# Side-chain swaps in an antibody Fv modelled against a Bacillota Se/S carrier-like protein

## The starting design

The starting design is an antibody Fv that sits across a helix of its target, the putative Se/S carrier protein-like domain-containing protein from Bacillota. All structures and binding effects described here are computed, and none has been measured.

Target sequence, possibly one domain of the protein: MGRVYLVFRSTHETLKAESVLAVAGLPCKVVVKPASIRLDCGLAVRTDPGQQDTALAALRQAGLEPRGVFNL

Starting Fv: VH: QVQLVQSGAEVKKPGSSVKVSCKASGGTFSLYLIHWVRQAPGQGLEWMGGILPINGETDYNQRFKGRVTITADESTSTAYMELSSLRSEDTAVYYCARHDLNLRGGELFVYWGQGTLVTVSS VL: DIVMTQTPLSLSVTPGQPASISCRSSQSLLESIIVTFLHWYLQKPGQSPQLLIYFASRRASGVPDRFSGSGSGTDFTLKISRVEAEDVGVYYCMQALDLPLTFGQGTKLEIK

Folding the sequences together gives this model.
Amino acid sequence: MGRVYLVFRSTHETLKAESVLAVAGLPCKVVVKPASIRLDCGLAVRTDPGQQDTALAALRQAGLEPRGVFNL
Amino acid sequence: QVQLVQSGAEVKKPGSSVKVSCKASGGTFSLYLIHWVRQAPGQGLEWMGGILPINGETDYNQRFKGRVTITADESTSTAYMELSSLRSEDTAVYYCARHDLNLRGGELFVYWGQGTLVTVSS
Amino acid sequence: DIVMTQTPLSLSVTPGQPASISCRSSQSLLESIIVTFLHWYLQKPGQSPQLLIYFASRRASGVPDRFSGSGSGTDFTLKISRVEAEDVGVYYCMQALDLPLTFGQGTKLEIK
Repeated sequence: MGRVYLVFRSTHETLKAESVLAVAGLPCKVVVKPASIRLDCGLAVRTDPGQQDTALAALRQAGLEPRGVFNL
Repeated sequence: QVQLVQSGAEVKKPGSSVKVSCKASGGTFSLYLIHWVRQAPGQGLEWMGGILPINGETDYNQRFKGRVTITADESTSTAYMELSSLRSEDTAVYYCARHDLNLRGGELFVYWGQGTLVTVSS
Repeated sequence: DIVMTQTPLSLSVTPGQPASISCRSSQSLLESIIVTFLHWYLQKPGQSPQLLIYFASRRASGVPDRFSGSGSGTDFTLKISRVEAEDVGVYYCMQALDLPLTFGQGTKLEIK
């Protein structure tokens, strides 16, 4: 049972992404980025694998493309 | 139950620097952005910058670039703002503020410190 | 930088009467069709600012329902349906769409 981590360029973008997903009614949570993800942002947005495509579509509509999407 | 308690008022001479502290209690310090906002006497609010304590990531208002340094100490749950090369127009009340992840408003300032008056006089 | 412009800069209101404060941004604050990064704060005399309205229209915890916010894109309004003595202070809008975060100039509300 994996989890999806969305990593952005900054904390500012991470918080905006969480807000977009929350308003869209999509489950997510801001968490400490897992250490296995080798990017320098300290936070990530965690969401469910079953919601990944819908979440990415909502973010793209808001102009928020993550730097990476990680299934862990 | 989140509280932000700031250090006391300071009087400084032009050309010196000041370091204001903001001690957070209640909640997890490392995951919440701490922001600094100032207010000159009779004037509006001006955002100075912020820090994410877990990794020290900072953002600064370009107006203050080179003069402001924001730091955090996780062991004491304290953020600091240092402003250097002080001028008389830096006389202001300096606030720390924190967002609340449950409200999810981006940089939404839910909790504010009591403010620290810094007076710069020649 | 996104410039936030408030009008009026001050107003005097008879208790029980409505008040309306406008805030305009130099760029759209709508990140998507459903999210607007515009917040309102109240600074009562001698106090720190306090959150009043977030996402243009949502009231913060403990804020009376006589306060309402509206608007999208670039034009926003804060309304107080019936002003009370405790509402005196300076009202600020703030955008949180892009850094640097920027505030309007403030609108001072007084009771006459």

Numbering is sequential along each chain, not by an antibody scheme, and binder residues are labelled heavy or light.

The central target helix runs from about Thr11 to Ala24. The heavy chain meets it at Thr11, His12, Leu15, Glu18, Ser19 and Ala22, and also reaches the target's strand residues Val32 and Leu43. The light chain lies along the same helix from His12 to Ala24, with CDR-L1 extending to target Ala62 on a second helix. Each trial makes one swap in the incumbent, the best design so far, and is judged against it.

## Trial 1: light Ser32Gly

Light Ser32, in CDR-L1, rests against target Ala62. In the Ser32Gly variant, the binder's predicted hold on the target is about the same, and the incumbent stays. The glycine only grazes target Gln61 and Ala62, which suggests that the serine side chain brings little net benefit in this setting.

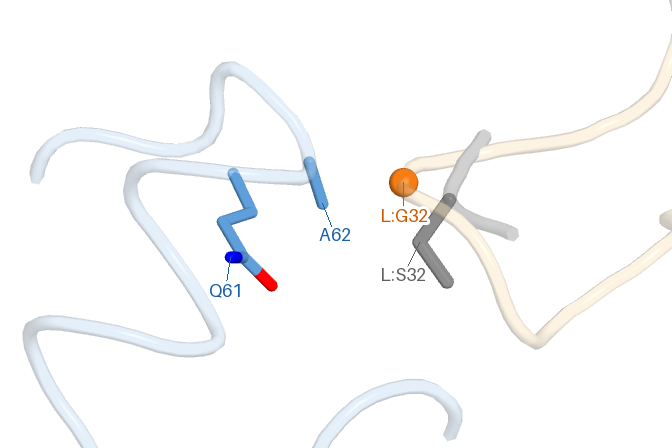
Light Ser32Gly is shown with the old side chain in gray, the new residue in orange, and target Gln61 and Ala62 in blue. The close-ups each come from a single predicted structure, whose polar contacts are dashed; the text follows the consensus of the predictions, so the two can differ.

## Trial 2: heavy His99Ser

Here heavy His99Ser is examined, at a CDR-H3 position that leans on target Leu15. Predicted binding is diminished by it, and the swap is dropped. The serine cannot be placed with confidence, so the explanation is tentative: it is probably too short to fill the space that the histidine ring occupies beside the leucine.

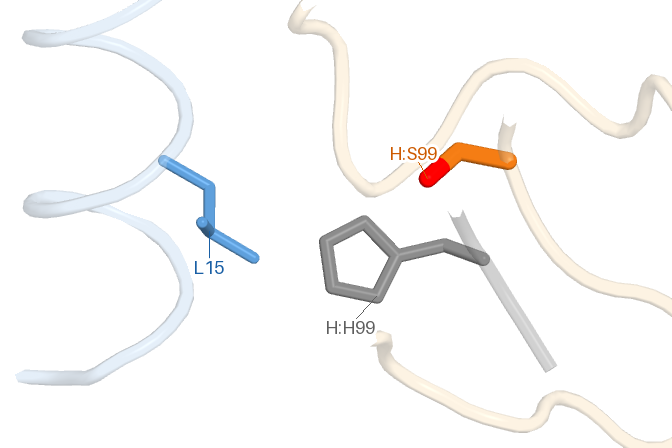
Heavy His99Ser is shown beside target Leu15.

## Trial 3: light Phe37Glu

Light Phe37, in CDR-L1, lies against target Lys16 and Ser19. What is modelled in this case is Phe37Glu, and it appears to impair binding severely, so the phenylalanine is kept. The position of the glutamate is uncertain. An acid might seem a natural partner for lysine, but this site probably depends on a broad nonpolar ring covering the helix and the lysine's hydrocarbon stem.

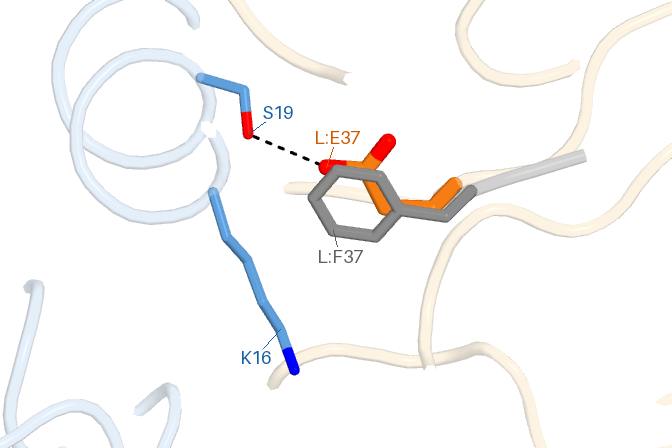
Light Phe37Glu is shown with target Lys16 and Ser19.

## Trial 4: light Glu31Leu

Light Glu31, in CDR-L1, forms a salt bridge with target Lys16 and touches Ala62. Carrying Glu31Leu, the binder is predicted to attach far more firmly, and this variant becomes the incumbent.

The leucine gives up the salt bridge, keeps target Ala62 and adds Val20, while light Ile34 loses contact with target Ala24. The valine and alanine form a nonpolar patch between the two helices. A medium-sized aliphatic side chain likely suits it better than a carboxylate, which is costly to withdraw from water.

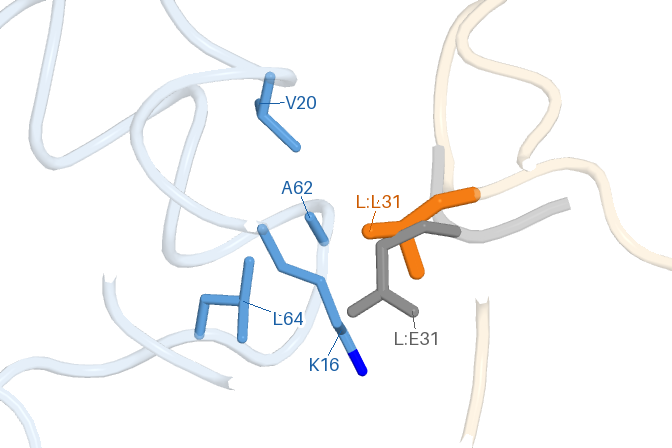
Light Glu31Leu is shown among target Lys16, Val20, Ala62 and Leu64.

## Trial 5: light Ser32Gly

Light Ser32 still rests on target Ala62, but now follows a leucine. In this Ser32Gly variant, the binder's computed hold on the target is stronger, and the incumbent becomes light Glu31Leu + Ser32Gly.

The glycine itself only brushes target Gln61 and Ala62. However, light Leu31 gains target Lys16 and Leu64, and heavy Leu101 gains target Leu15. Heavy Arg104 and Glu107 lose their packing against target Glu18 and His12, respectively. Glycine may let the loop settle around the neighbouring leucine, which would explain why the same swap is neutral next to glutamate.

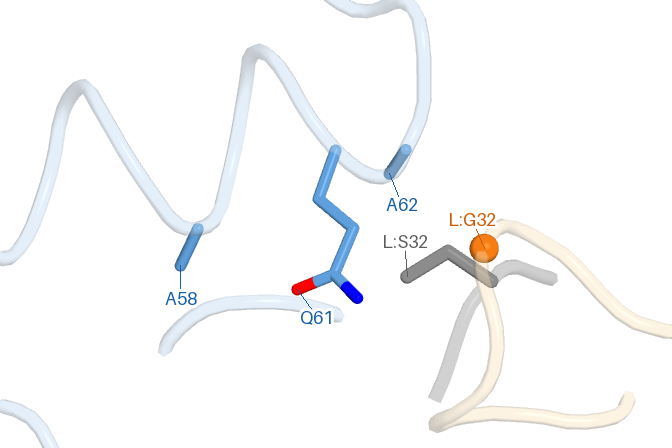
Light Ser32Gly is shown with target Ala58, Gln61 and Ala62.

## Trial 6: heavy Asn102Ser

In the incumbent, heavy Asn102 of CDR-H3 touches target Lys29 and Val30. It hydrogen-bonds to the Val30 backbone and, through its own backbone, to target Glu18. Here Asn102Ser is examined. Modelled binding is diminished by it, and the asparagine stays.

The serine makes no lasting contact. Heavy Arg104 gains a salt bridge with target Glu18 and light Ile34 reaches target Val20, but heavy Leu101 and light Leu31 lose target Leu15 and Leu64, respectively. Serine is plausibly too short to replace the amide at the target strand.

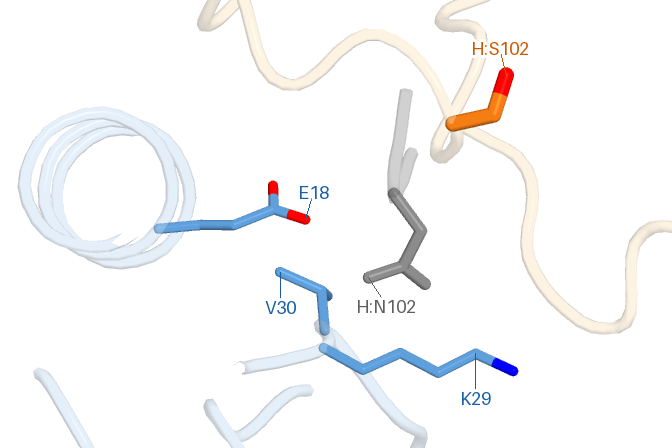
Heavy Asn102Ser is shown near target Glu18, Lys29 and Val30.

## Trial 7: light Ile33Asn

Light Ile33, in CDR-L1, sits against target Gln61. The swap modelled in this case is Ile33Asn, and it appears to enhance binding. The incumbent is now light Glu31Leu + Ser32Gly + Ile33Asn.

The asparagine hardly meets target Gln61, but the backbone of light Gly32 now hydrogen-bonds to that residue, and light Ile34 gains target Val20. The benefit therefore seems indirect. Asparagine tolerates solvent and tight turns better than the β-branched isoleucine, and may let its neighbours seat more closely.

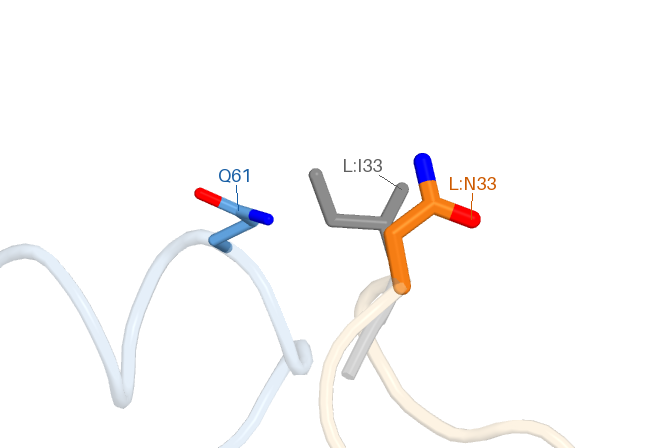
Light Ile33Asn is shown beside target Gln61.

## Trial 8: heavy Thr28Ile

Heavy Thr28, in CDR-H1, has no persistent contact with the target. Carrying Thr28Ile, the binder is expected to attach with about equal firmness, and the incumbent stands. The isoleucine also stays clear of the target, so its added nonpolar surface presumably has nothing to cover.

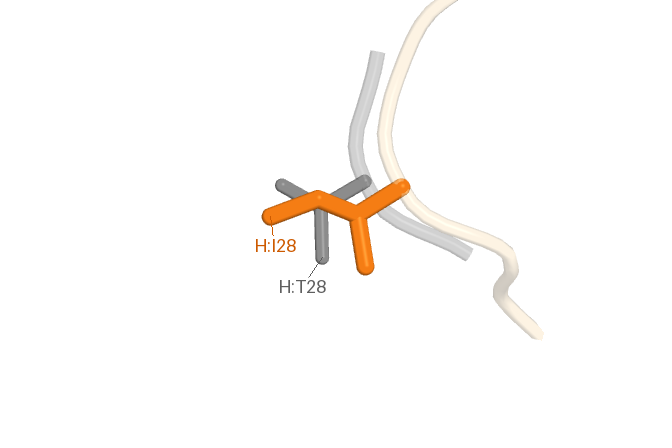
Heavy Thr28Ile is shown, with no target residue near enough to draw.

## Trial 9: heavy Leu33His

Heavy Leu33, in CDR-H1, contacts target Thr11 and Leu15. In the Leu33His variant, the predicted hold is essentially unchanged, and the leucine is retained.

The histidine touches the same residues. Heavy Glu57 gains packing against target Ser10 and Thr11, and heavy Arg104 hydrogen-bonds to the backbone of target Cys28, while heavy His99 loses target Leu15. A side chain of similar bulk seems to serve here, with the surrounding changes roughly cancelling.

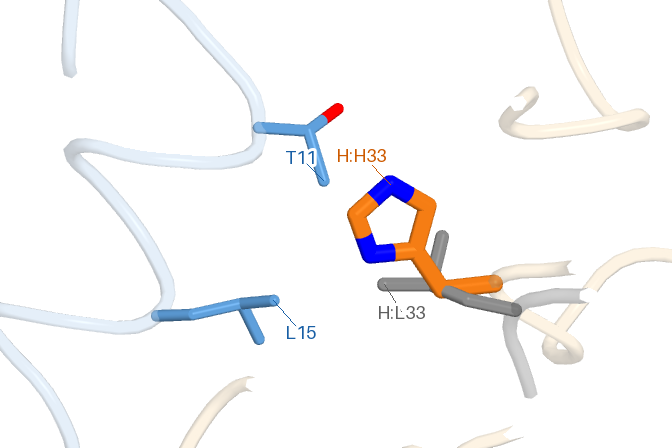
Heavy Leu33His is shown with target Thr11 and Leu15.

## Trial 10: heavy Leu101Tyr

Here heavy Leu101Tyr is examined, at a CDR-H3 position spanning target Leu15 and Val30. Computed binding is largely unaffected by it, and the swap is not kept.

The tyrosine preserves both contacts. Heavy Arg104 gains contact with target Glu18 and Ala22 and a backbone hydrogen bond to Ser19, but heavy His99 loses target Leu15. The larger ring apparently does the leucine's job without net improvement.

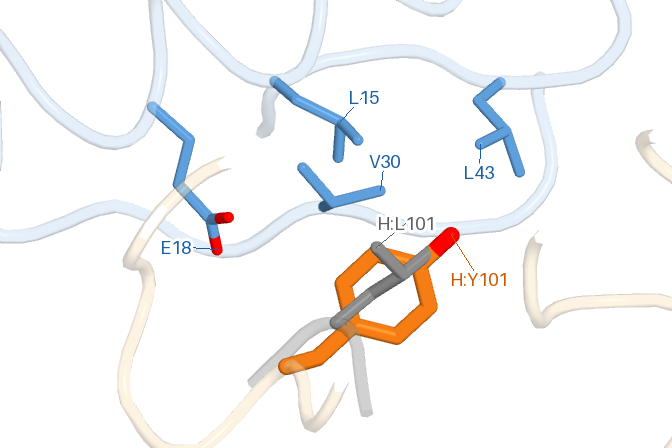
Heavy Leu101Tyr is shown among target Leu15, Glu18, Val30 and Leu43.

## Trial 11: light Asp98Gln

Light Asp98, in CDR-L3, forms a salt bridge with target Lys16. What is modelled here is Asp98Gln, and it appears to leave binding much as it is, so the incumbent remains. The glutamine loses the bridge and only skims target His12. The ion pair probably contributes little overall, as is common when water competes for both charges.

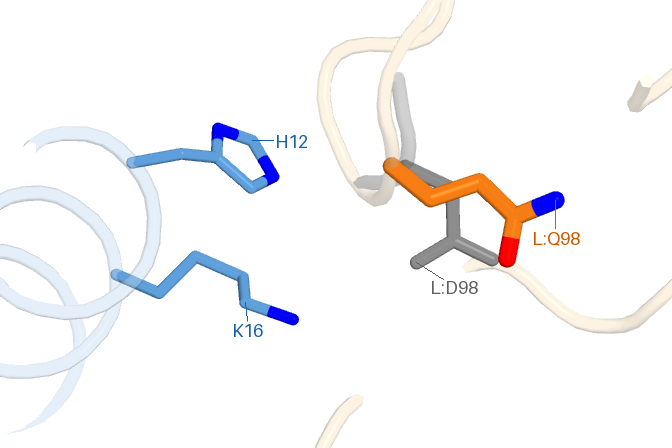
Light Asp98Gln is shown with target His12 and Lys16.

## Trial 12: light Leu31Glu

In the incumbent, light Leu31 rests on target Ala62, and this swap restores the starting residue. Carrying Leu31Glu, the binder is predicted to attach far less firmly, and the leucine stays.

The glutamate also touches target Ala62, without recovering the salt bridge to Lys16. Contacts alone do not explain the loss, but it agrees with the inference from trial 4 that charge is costly beside this nonpolar patch.

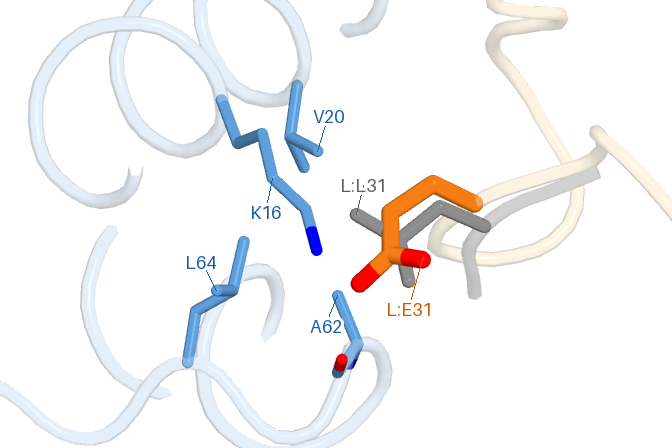
Light Leu31Glu is shown among target Lys16, Val20, Ala62 and Leu64.

## Trial 13: light Val35Tyr

Light Val35, in CDR-L1, nestles against target Val20 and Val23. In the Val35Tyr variant, the binder's modelled hold is far weaker, and the swap is discarded.

The tyrosine keeps both valines and adds target Ala62, while heavy Arg104 gains a salt bridge with target Glu18 and contacts with Cys28. However, light Gly32 loses its hydrogen bond to target Gln61, and light Ile34 loses target Val20. The bulky ring likely pushes CDR-L1 out of position, at a cost that the new contacts do not repay.

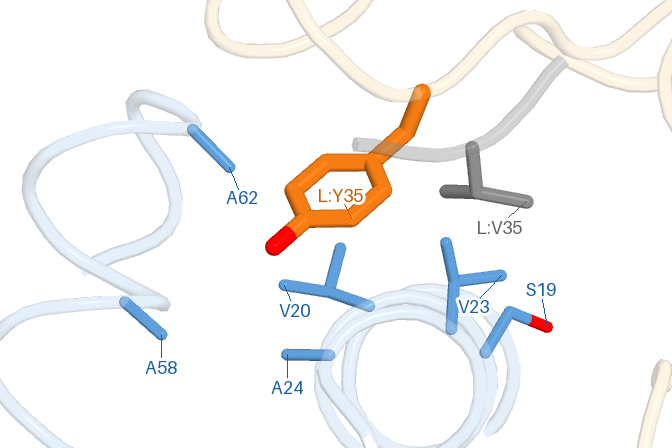
Light Val35Tyr is shown with target Ser19, Val20, Val23, Ala24, Ala58 and Ala62.

## Trial 14: heavy His99Trp

Here heavy His99Trp is examined, enlarging the CDR-H3 ring that meets target Leu15. Predicted binding is greatly diminished by it, and the histidine is kept.

The tryptophan finds no stable contact with the target, and heavy Leu101 trades target Val30 for Glu18. Together with the serine result, this suggests a space suited to histidine, which a small residue underfills and a large one distorts.

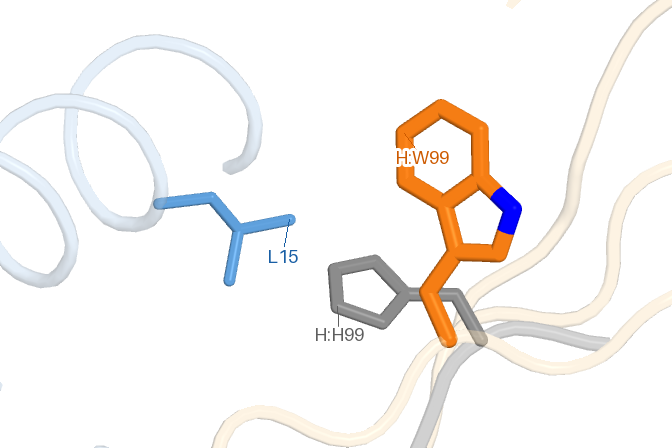
Heavy His99Trp is shown beside target Leu15.

## Trial 15: light Phe55Val

Light Phe55, in CDR-L2, lies over target Ser19 and Val23. The swap modelled in this case is Phe55Val, and it appears to leave binding about the same, so the incumbent holds. The valine no longer engages the target consistently. The ring's contacts thus seem dispensable, although they give no clear indication of why.

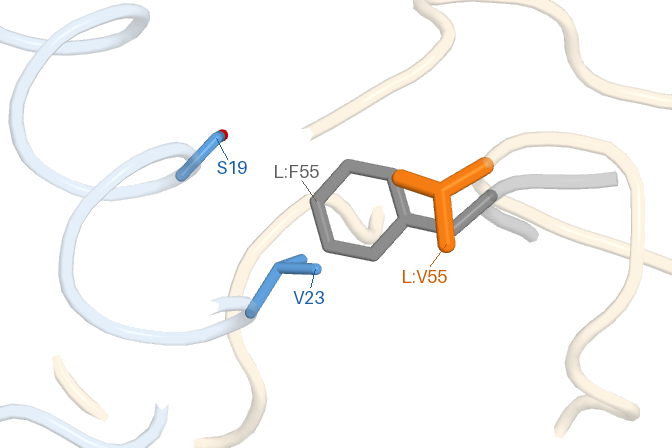
Light Phe55Val is shown with target Ser19 and Val23.

## Trial 16: light Leu31Trp

This swap puts a large aromatic residue in place of light Leu31, which touches target Ala62. Carrying Leu31Trp, the binder is expected to attach far less firmly, and the leucine is retained.

The tryptophan reaches target Lys16, Val20 and Ala62. As with light Val35Tyr, though, light Gly32 loses its hydrogen bond to target Gln61 and light Ile34 leaves target Val20. Nonpolar character seems insufficient here if the side chain is too large for the loop to stay seated.

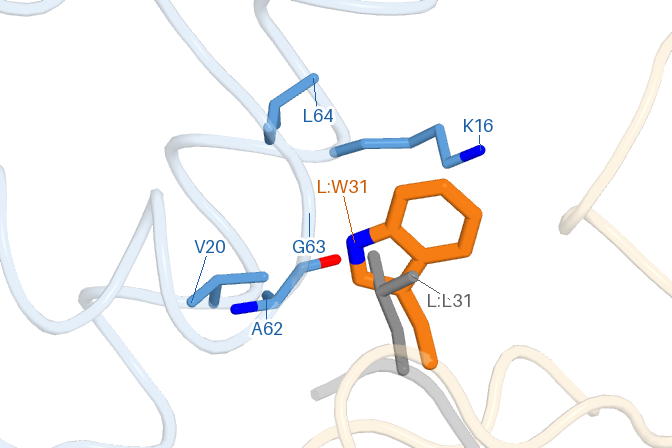
Light Leu31Trp is shown among target Lys16, Val20, Ala62, Gly63 and Leu64.

## The final design: light Glu31Leu + Ser32Gly + Ile33Asn

The best design in the series is the incumbent from trial 7, which is predicted to bind far more strongly than the start. All its swaps lie in CDR-L1.

Final Fv: VH: QVQLVQSGAEVKKPGSSVKVSCKASGGTFSLYLIHWVRQAPGQGLEWMGGILPINGETDYNQRFKGRVTITADESTSTAYMELSSLRSEDTAVYYCARHDLNLRGGELFVYWGQGTLVTVSS VL: DIVMTQTPLSLSVTPGQPASISCRSSQSLLLGNIVTFLHWYLQKPGQSPQLLIYFASRRASGVPDRFSGSGSGTDFTLKISRVEAEDVGVYYCMQALDLPLTFGQGTKLEIK

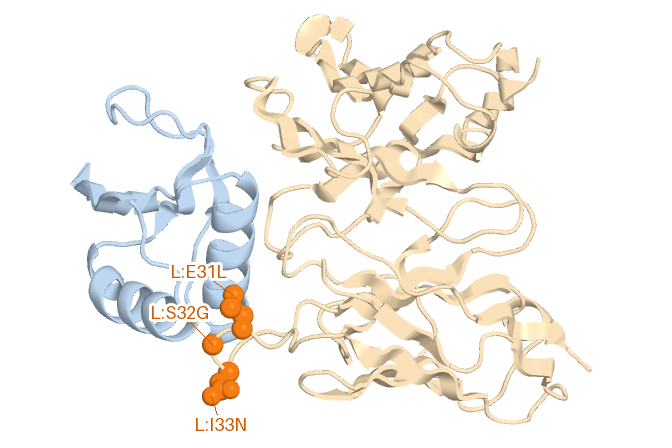
The final complex is shown with the target in pale blue, the binder in pale orange, and the side chains that differ from the start as orange spheres.

## What this target wants from a binder

The predictions favor a compact CDR-L1 fitted to the nonpolar surface of target Val20, Val23, Ala58 and Ala62. Light Leu31, Ile34 and Val35 supply modest aliphatic side chains. Light Gly32, helpful once Leu31 is present, and light Asn33 appear to let the backbone hydrogen-bond to target Gln61.

Along the central helix, they favor the aromatic light Phe37 over target Lys16 and Ser19, and the medium-sized ring of heavy His99 beside target Leu15. Heavy Asn102 is preferred to serine, although its strand contacts are not evident in the final model. Hydrogen bonds from heavy Glu57, Gly106 and Glu107 and light Leu97 also line the helix, but no trial tests them.

There is more latitude at heavy positions 28, 33 and 101 and light positions 55 and 98, where the swaps tried change little. The predictions argue against glutamate at light 31 or 37, bulky aromatics at light 31 or 35, and a much smaller or larger residue at heavy 99. A salt bridge or an added contact appears to count for less than a side chain that fits and leaves its neighbours in place.